Mutating a nanobody against a mycobacterial TfoX domain

The target is a TfoX N-terminal domain-containing protein from an unclassified Mycobacterium.

Target sequence: MRADGHFFASYDRRSNALVVKLPAARVDGLIEAGAAEPFAPSGRRFREWASIGSGREEAWPALLREALAFVAGRVVSGD

Starting nanobody, numbered sequentially like the target: EVQLVESGGGLVQAGGSLRLSCVASGIITENNMMAWYRQPPGNERDWVATIFHKITLYADSVKGRFTVSRDNAKNTLYLQMNSLEPEDTATYYCWDNNDDIWGQGTLVTVSS

Predicted structure:
């Protein structure tokens, strides 16, 4: 499995947040559930990126695995 | 002036094991997202494994055979490679996401 584009996740030291690349609908669902924040580094929101603060570190492992699967080109349907 | 230096590569027969090390010149913590990549001869660099906090992720081709770990007191990232196959032959690179820094690489050759 290959991560073409080399960034499917990043850690932002300034905000102490994990930033992950996910489908836009999935990001919207996480934000609506209070599980993530929008990623808008210059005031412009990036719809396929979600920010998860250190106060929710327990969610980081699953979201990292999900982001890896998304970047590797997997289509998640009925999971 | 952070630098990453990989070591532990070499020639090994199929089925063998190697442990790679990556020593950082600066302090690394659990907040450093670090990874191993490999570049087979004549091919592009491929992701192998990532470590961030206690989270480890593996490419399907190495899952169950490779283990990534780190010792933050020694500023060192490790890759334990077991059950090596000729297809694992590559230059292995250490990467630190936080500073977007690569090491120089260490060559692993797996003979059949």
């Amino acid at each position: 499995m290959r991560a073409d584009g080399h960034f499917f996740a990043s850690y932002d030291r300034r905000s102490n947040a994990l930033v992950v690349k996910l489908p836009a609908a999935r990001v919207d669902g996480l934000i609506e559930a209070g599980a993530a924040e929008p990623f808008a580094p210059s005031g412009r929101r990036f719809r396929e990126w979600a920010s998860i603060g250190s106060g929710r570190e327990e969610a980081w492992p699953a979201l990292l695995r999900e982001a890896l699967a998304f970047v590797a080109g997997r289509v998640v349907s009925g999971d | 002036e952070v630098q990453l230096v990989e070591s532990g590569g070499g020639l090994v027969q199929a089925g063998g094991s190697l442990r790679l090390s990556c020593v950082a010149s600066g302090i690394i913590t659990e907040n450093n997202m670090m990874a191993w990549y490999r570049q087979p001869p004549g091919n592009e660099r491929d992701w192998v494994a990532t470590i961030f906090h206690k989270i480890t992720l593996y490419a399907d081709s190495v899952k169950g055979r490779f283990t990534v770990s780190r010792d933050n007191a020694k500023n060192t990232l490790y890759l334990q490679m077991n059950s090596l196959e000729p297809e694992d032959t590559a230059t292995y690179y250490c990467w630190d996401n936080n500073d977007d820094i690569w090491g120089q690489g260490t060559l692993v050759t797996v003979s059949s």

All structures and binding effects here are computed rather than measured, so they may be mistaken.

Trial 1 makes I55K, L57Y and A59Y in the nanobody, and predicted affinity falls sharply. In the baseline, CDR2 residue I55 rests on target W60, P61 and L64, and L57 on target F8, L64, R65 and L68, while A59 has no steady contact. The variant cannot be placed reliably, but a charged lysine and a bulky tyrosine plausibly suit this largely hydrophobic helix face poorly.

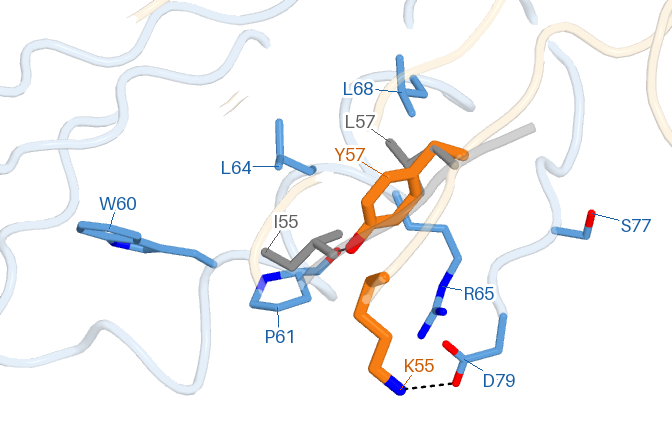
L57Y and I55K near target W60, P61, L64, R65 and L68, with old side chains gray, new ones orange and target residues blue. Dashes in these pictures mark polar contacts in a single prediction; the discussion ignores those that don't recur across predictions.

Trial 2 combines F52D, I55F and N98S, which is predicted to be very damaging. The baseline's F52 sits against target Y11, L18 and W60, and N98 against target R13. No dependable pose emerges. Trading an aromatic ring for a carboxylate in such greasy surroundings is a likely cost, though the other mutations may contribute.

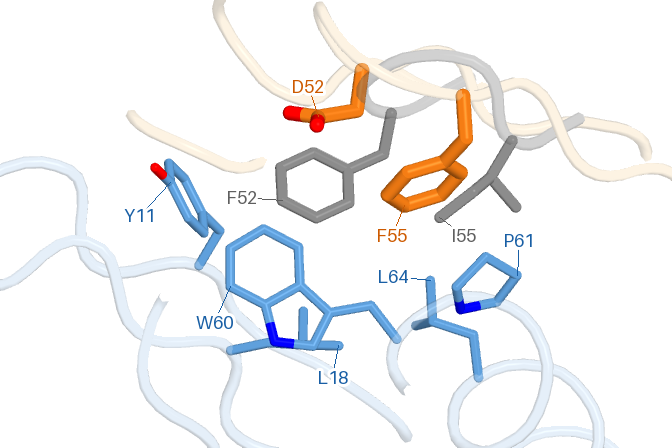
I55F and F52D with target Y11, L18, W60, P61 and L64.

With M33I, I55L and N98Q in trial 3, predicted binding is reduced. M33, in CDR1, lies over target strand residues A9 and S10. These swaps largely preserve chemical character, so shape may be the problem, but the variant's position is too uncertain to tell.

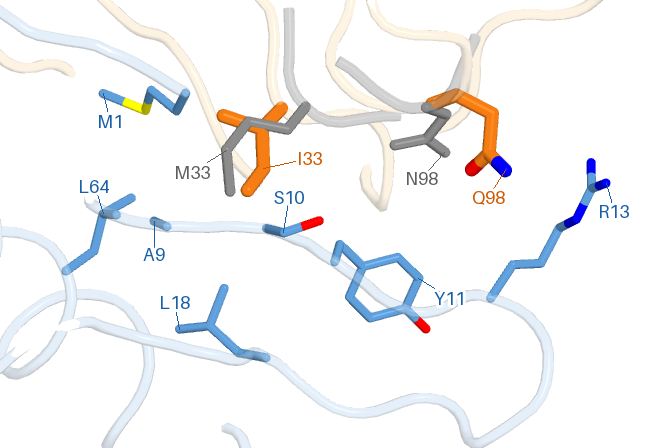
M33I and N98Q with target A9, S10, Y11 and R13.

Trial 4 brings N31K, T56S, L57F and D99L, and is inferior by the score. In the baseline, N31 touches target Y11, T56 grazes target R65, and D99 forms a salt bridge with target R13. Leucine cannot make that bridge, and phenylalanine adds bulk at 57. Without a trustworthy pose, the cause stays open.

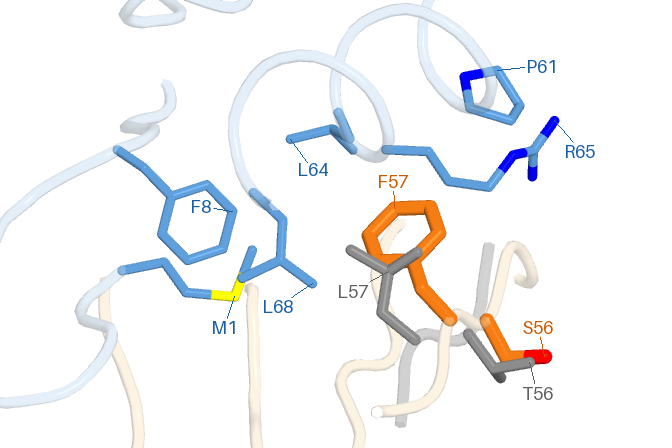
L57F and T56S with target F8, L64, R65 and L68.

Trial 5 introduces N31Y, M33F and H53W, and predicted affinity rises. Y31 keeps the contact with target Y11 and adds W60. F33 extends beyond target A9 and S10 to Y11, L18 and L64. W53 covers target E57 and P61 as well as W60, which the histidine already touched.

Meanwhile, CDR3 loses N97's hydrogen bonds to target S10 and the Y11 backbone, along with the D99 salt bridge. Broader aromatic packing appears to outweigh those polar contacts, though no single ring can take the credit. This variant becomes the baseline.

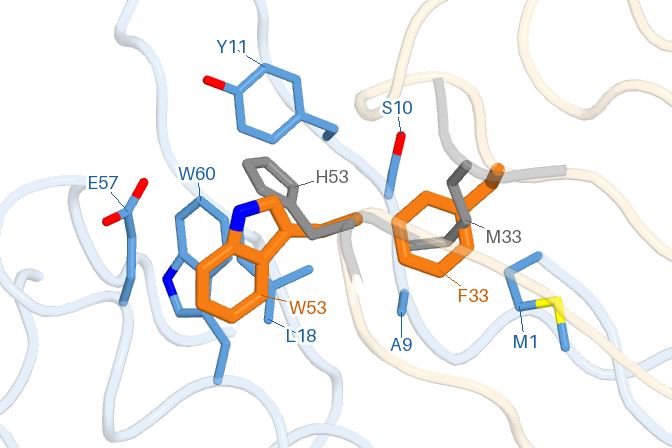
M33F and H53W with target A9, S10, Y11, L18, E57 and W60.

In trial 6, N32R, F52Y and I55L send predicted affinity steeply down. N32 skims target R13, so an arginine there could bring like charges together. F52Y adds a hydroxyl where the ring meets target Y11, L18 and W60, and I55L moves a branch beside the target helix. All are guesses at the cause, since the complex is not modelled with confidence.

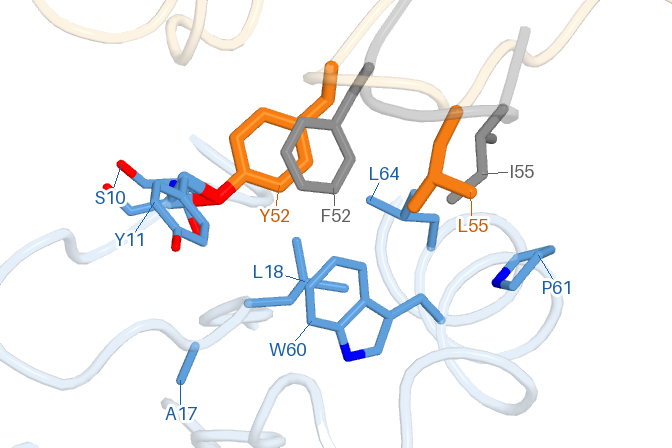
F52Y and I55L with target Y11, L18, W60, P61 and L64.

Trial 7 pairs T29E with F33Q, and predicted binding is greatly reduced. T29 only brushes target R13, whereas F33 spans the target's strand and helix. The new contacts are uncertain, but replacing that central ring with a polar amide seems the likelier culprit.

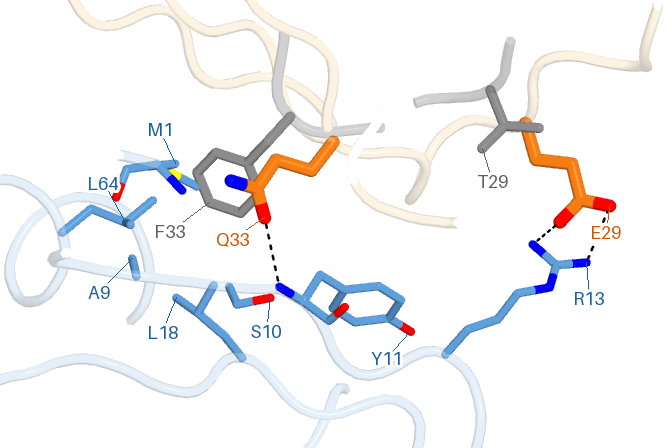
F33Q and T29E with target A9, S10, Y11, R13, L18 and L64.

Trial 8 makes T29S, I55V, N98Y and D99N, a set predicted to be advantageous. The smaller V55 keeps target P61 and L64 but releases W60. Y98 lies against target R13, which the asparagine hardly reached, and aromatic rings generally pair well with arginine. S29 remains marginal, and N99 makes no steady contact.

The pose also shifts. The Y31 backbone gains a hydrogen bond to target R13, framework W47 reaches target A3, and F52 picks up target L64 as L57 loses it. The benefit may come from this reseating as a whole, and all four mutations join the baseline.

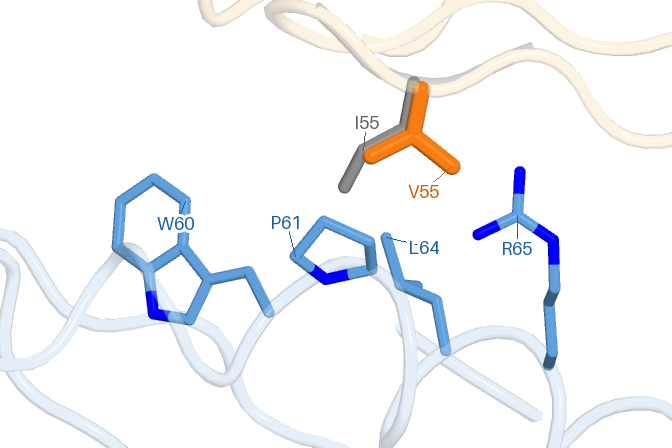
I55V with target W60, P61, L64 and R65.

Y31E, V55L, L57Y and Y58W make up trial 9, which is far inferior by the score. Glutamate removes the ring that rests on target Y11 and W60. The other three enlarge side chains along the target helix, including Y58, which only grazes target L68. Lost packing and crowding are both plausible, but there is no reliable pose to check.

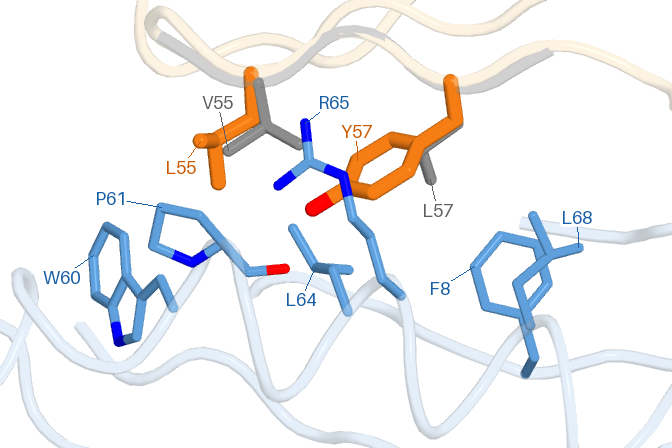
L57Y and V55L laid onto the earlier design's pose, with target F8, P61, L64, R65 and L68.

Trial 10 tries T50V, F52G, L57F and Y58S, and predicted affinity drops heavily. The nanobody now sits differently. G52 holds none of F52's contacts with target Y11, L18, W60 and L64. Position 50 leaves target M1 for a faint touch on F8 and L68, F57 exchanges target F8 for L64, and S58 just reaches target R65. Losing the ring at 52 may have removed an anchor.

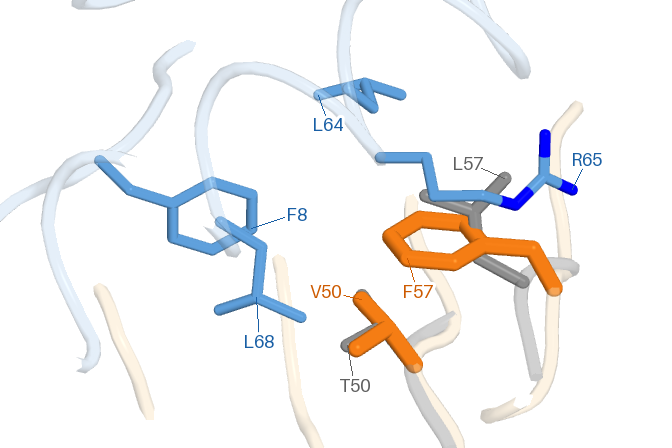
L57F and T50V with target F8, L64, R65 and L68, the old binder laid onto the new pose.

With A35S and W95H in trial 11, predicted binding is improved. Position 35 goes from resting on target M1 to merely brushing it, and position 95 loses its faint contact with the same residue. Nanobody Y37 also loses a hydrogen bond to the target R2 backbone. These contacts do not explain the gain. Both mutations are carried into the baseline.

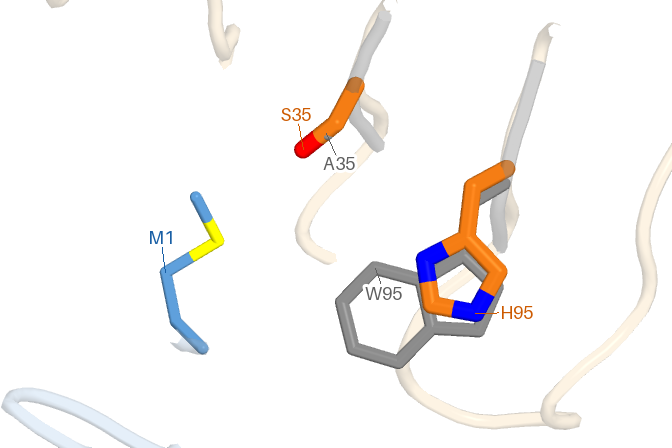
A35S and W95H with target M1.

Trial 12 combines S29I, Y31G, S35A and Y98Q, and is predicted to be highly damaging. S29 and S35 contribute little contact, but Y31 covers target Y11 and W60, and Y98 meets target R13. Removing both rings is a reasonable explanation, although the variant finds no convincing placement.

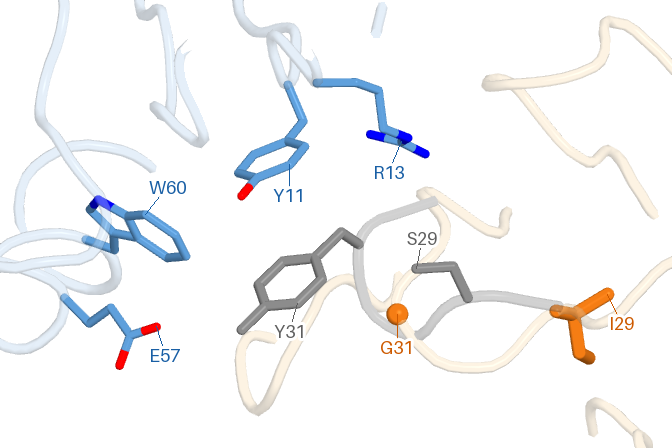
Y31G and S29I laid onto the earlier design's pose, with target Y11, R13, E57 and W60.

For Y31V and T50D in trial 13, predicted affinity falls a long way. Valine is hydrophobic but probably too short to span target Y11 and W60 as tyrosine does. Aspartate puts a charge where T50 rests on target M1. The pose is uncertain, and either could be responsible.

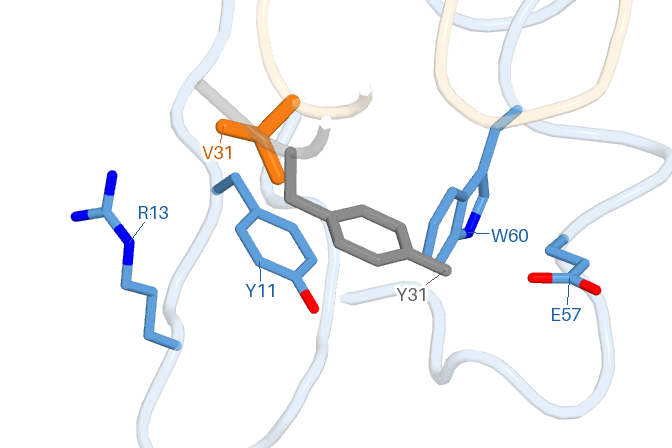
Y31V with target Y11, R13, E57 and W60.

Trial 14 makes M34V and S35A, leaving predicted binding essentially unchanged. Position 34 has no steady target contact before or after, and position 35 gives up only a light touch on target M1. This suggests the serine matters little, and hints that W95H mattered more in trial 11. The baseline stays as it is.

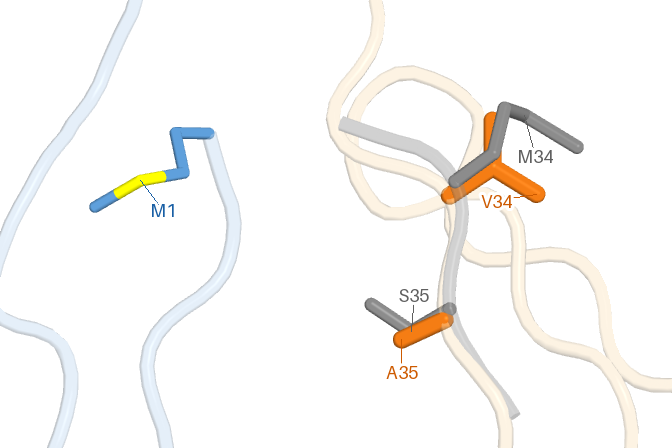
S35A and M34V with target M1.

Trial 15 uses Y31R, S35A, W53H and Y98N, and predicted binding is much reduced. R31 still lies on target Y11 and W60 and forms a salt bridge with target E57, but the backbone hydrogen bond to target R13 is gone. H53 only grazes target E57, losing W60 and P61, and N98 hardly reaches target Y11 and R13. A35 and W47 both lose target M1. One new salt bridge apparently cannot repay so much lost packing.

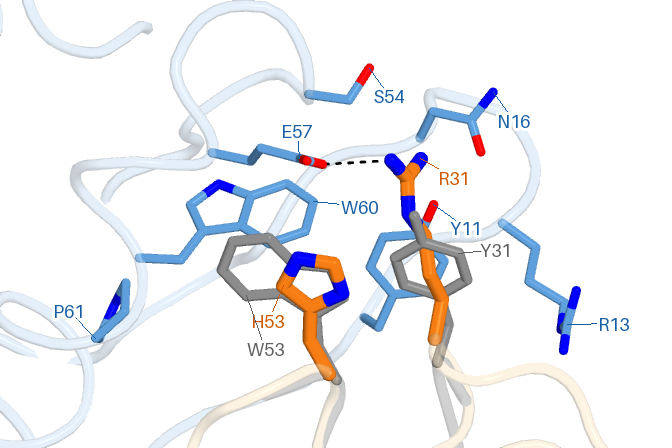
Y31R and W53H with target Y11, R13, E57, W60 and P61.

N32D and N97D, in trial 16, are predicted to be damaging. D32 turns a hydrogen bond with target R13 into a salt bridge, and D97 trades a faint touch on target M1 for packing and a hydrogen bond with target H6. The contacts look favorable and do not account for the result. The cost of stripping water from two carboxylates is one possibility.

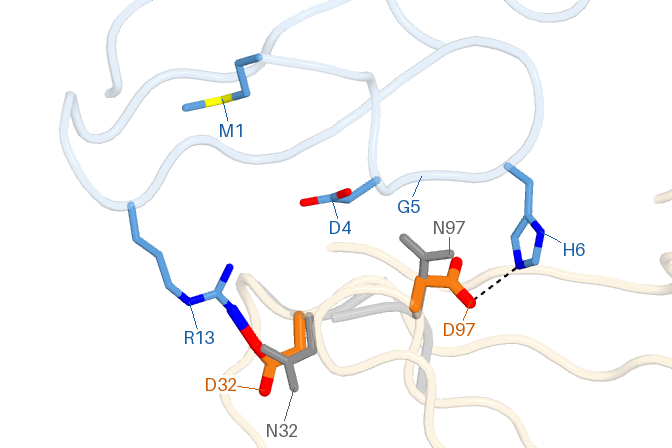
N97D and N32D with target M1, H6 and R13.

Trial 17 makes S35T, T56K and L57F, and predicted affinity falls. The baseline's T56 hydrogen-bonds through its backbone to target R65, while K56 scarcely touches that like-charged residue. F57 keeps target L68 and gains L64 and R65, but loses F8. T35 loses the light contact with target M1. The new helix contacts seem not to offset the losses.

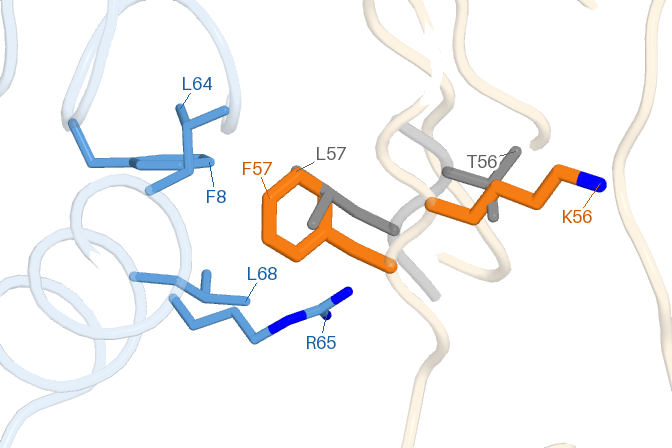
L57F and T56K with target F8, L64, R65 and L68.

Trial 18 pairs W53Y with V55L and is markedly inferior by the score. Y53 retains target E57 and W60 and adds a hydrogen bond to E57, but loses P61. L55 keeps target P61 and swaps L64 for W60. Further along, T56 loses its bond to target R65 and L57 leaves target L68, suggesting that CDR2 sits less snugly along the helix.

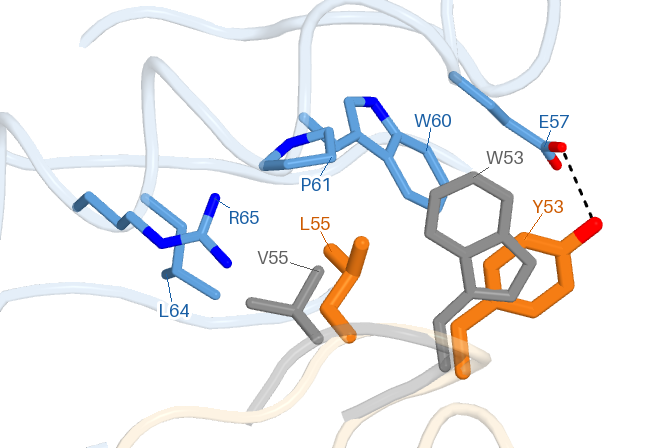
W53Y and V55L with target E57, W60, P61, L64 and R65.

With F33D and W53F in trial 19, predicted affinity drops sharply. D33 keeps only target M1, abandoning A9, S10, Y11, L18 and L64. F53 holds target E57 and W60 but, like histidine and tyrosine, misses P61. Target M1 also moves from contact with W47 and T50 to F52. Emptying the hydrophobic center is probably the larger cost.

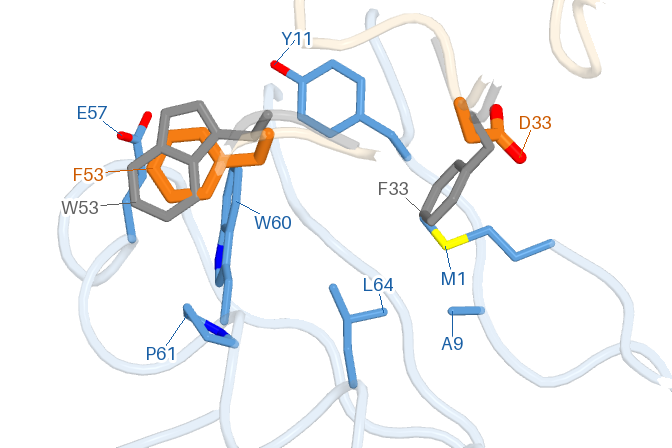
F33D and W53F with target M1, A9, Y11, E57, W60, P61 and L64.

The best design overall comes from trial 11 and carries T29S, N31Y, M33F, A35S, H53W, I55V, W95H, N98Y and D99N. Its predicted binding is far better than the starting nanobody's, and its interface is modelled with moderate confidence.

Final sequence: EVQLVESGGGLVQAGGSLRLSCVASGIISEYNFMSWYRQPPGNERDWVATIFWKVTLYADSVKGRFTVSRDNAKNTLYLQMNSLEPEDTATYYCHDNYNDIWGQGTLVTVSS

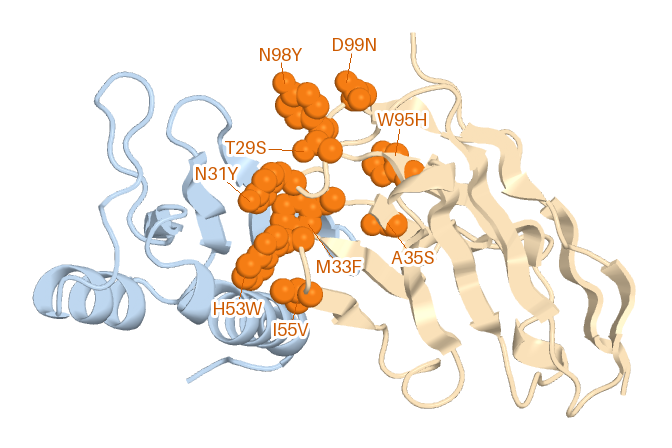
The whole final complex, with the target pale blue, the binder pale orange and side chains that differ from the start as orange spheres.

The predictions favor broad aromatic coverage of the target patch formed by Y11, L18, W60 and L64. On the nanobody, that means phenylalanines at 33 and 52, tyrosine at 31, and tryptophan at 53, the only residue tried there that reaches target P61. Along the target helix they favor aliphatic side chains: a small valine at 55, and leucine at 57 against target F8 and L68. Around the rim, Y98, N32 and the Y31 backbone engage target R13, the T56 backbone holds target R65, and W47 and T50 rest on target M1.

They argue against shrinking the core rings or adding charge at 31, 33 or 52, and against leucine or larger residues at 55 and aromatics at 57. New salt bridges never accompany a predicted gain. Because every trial changes several residues, these preferences are inferences from combinations.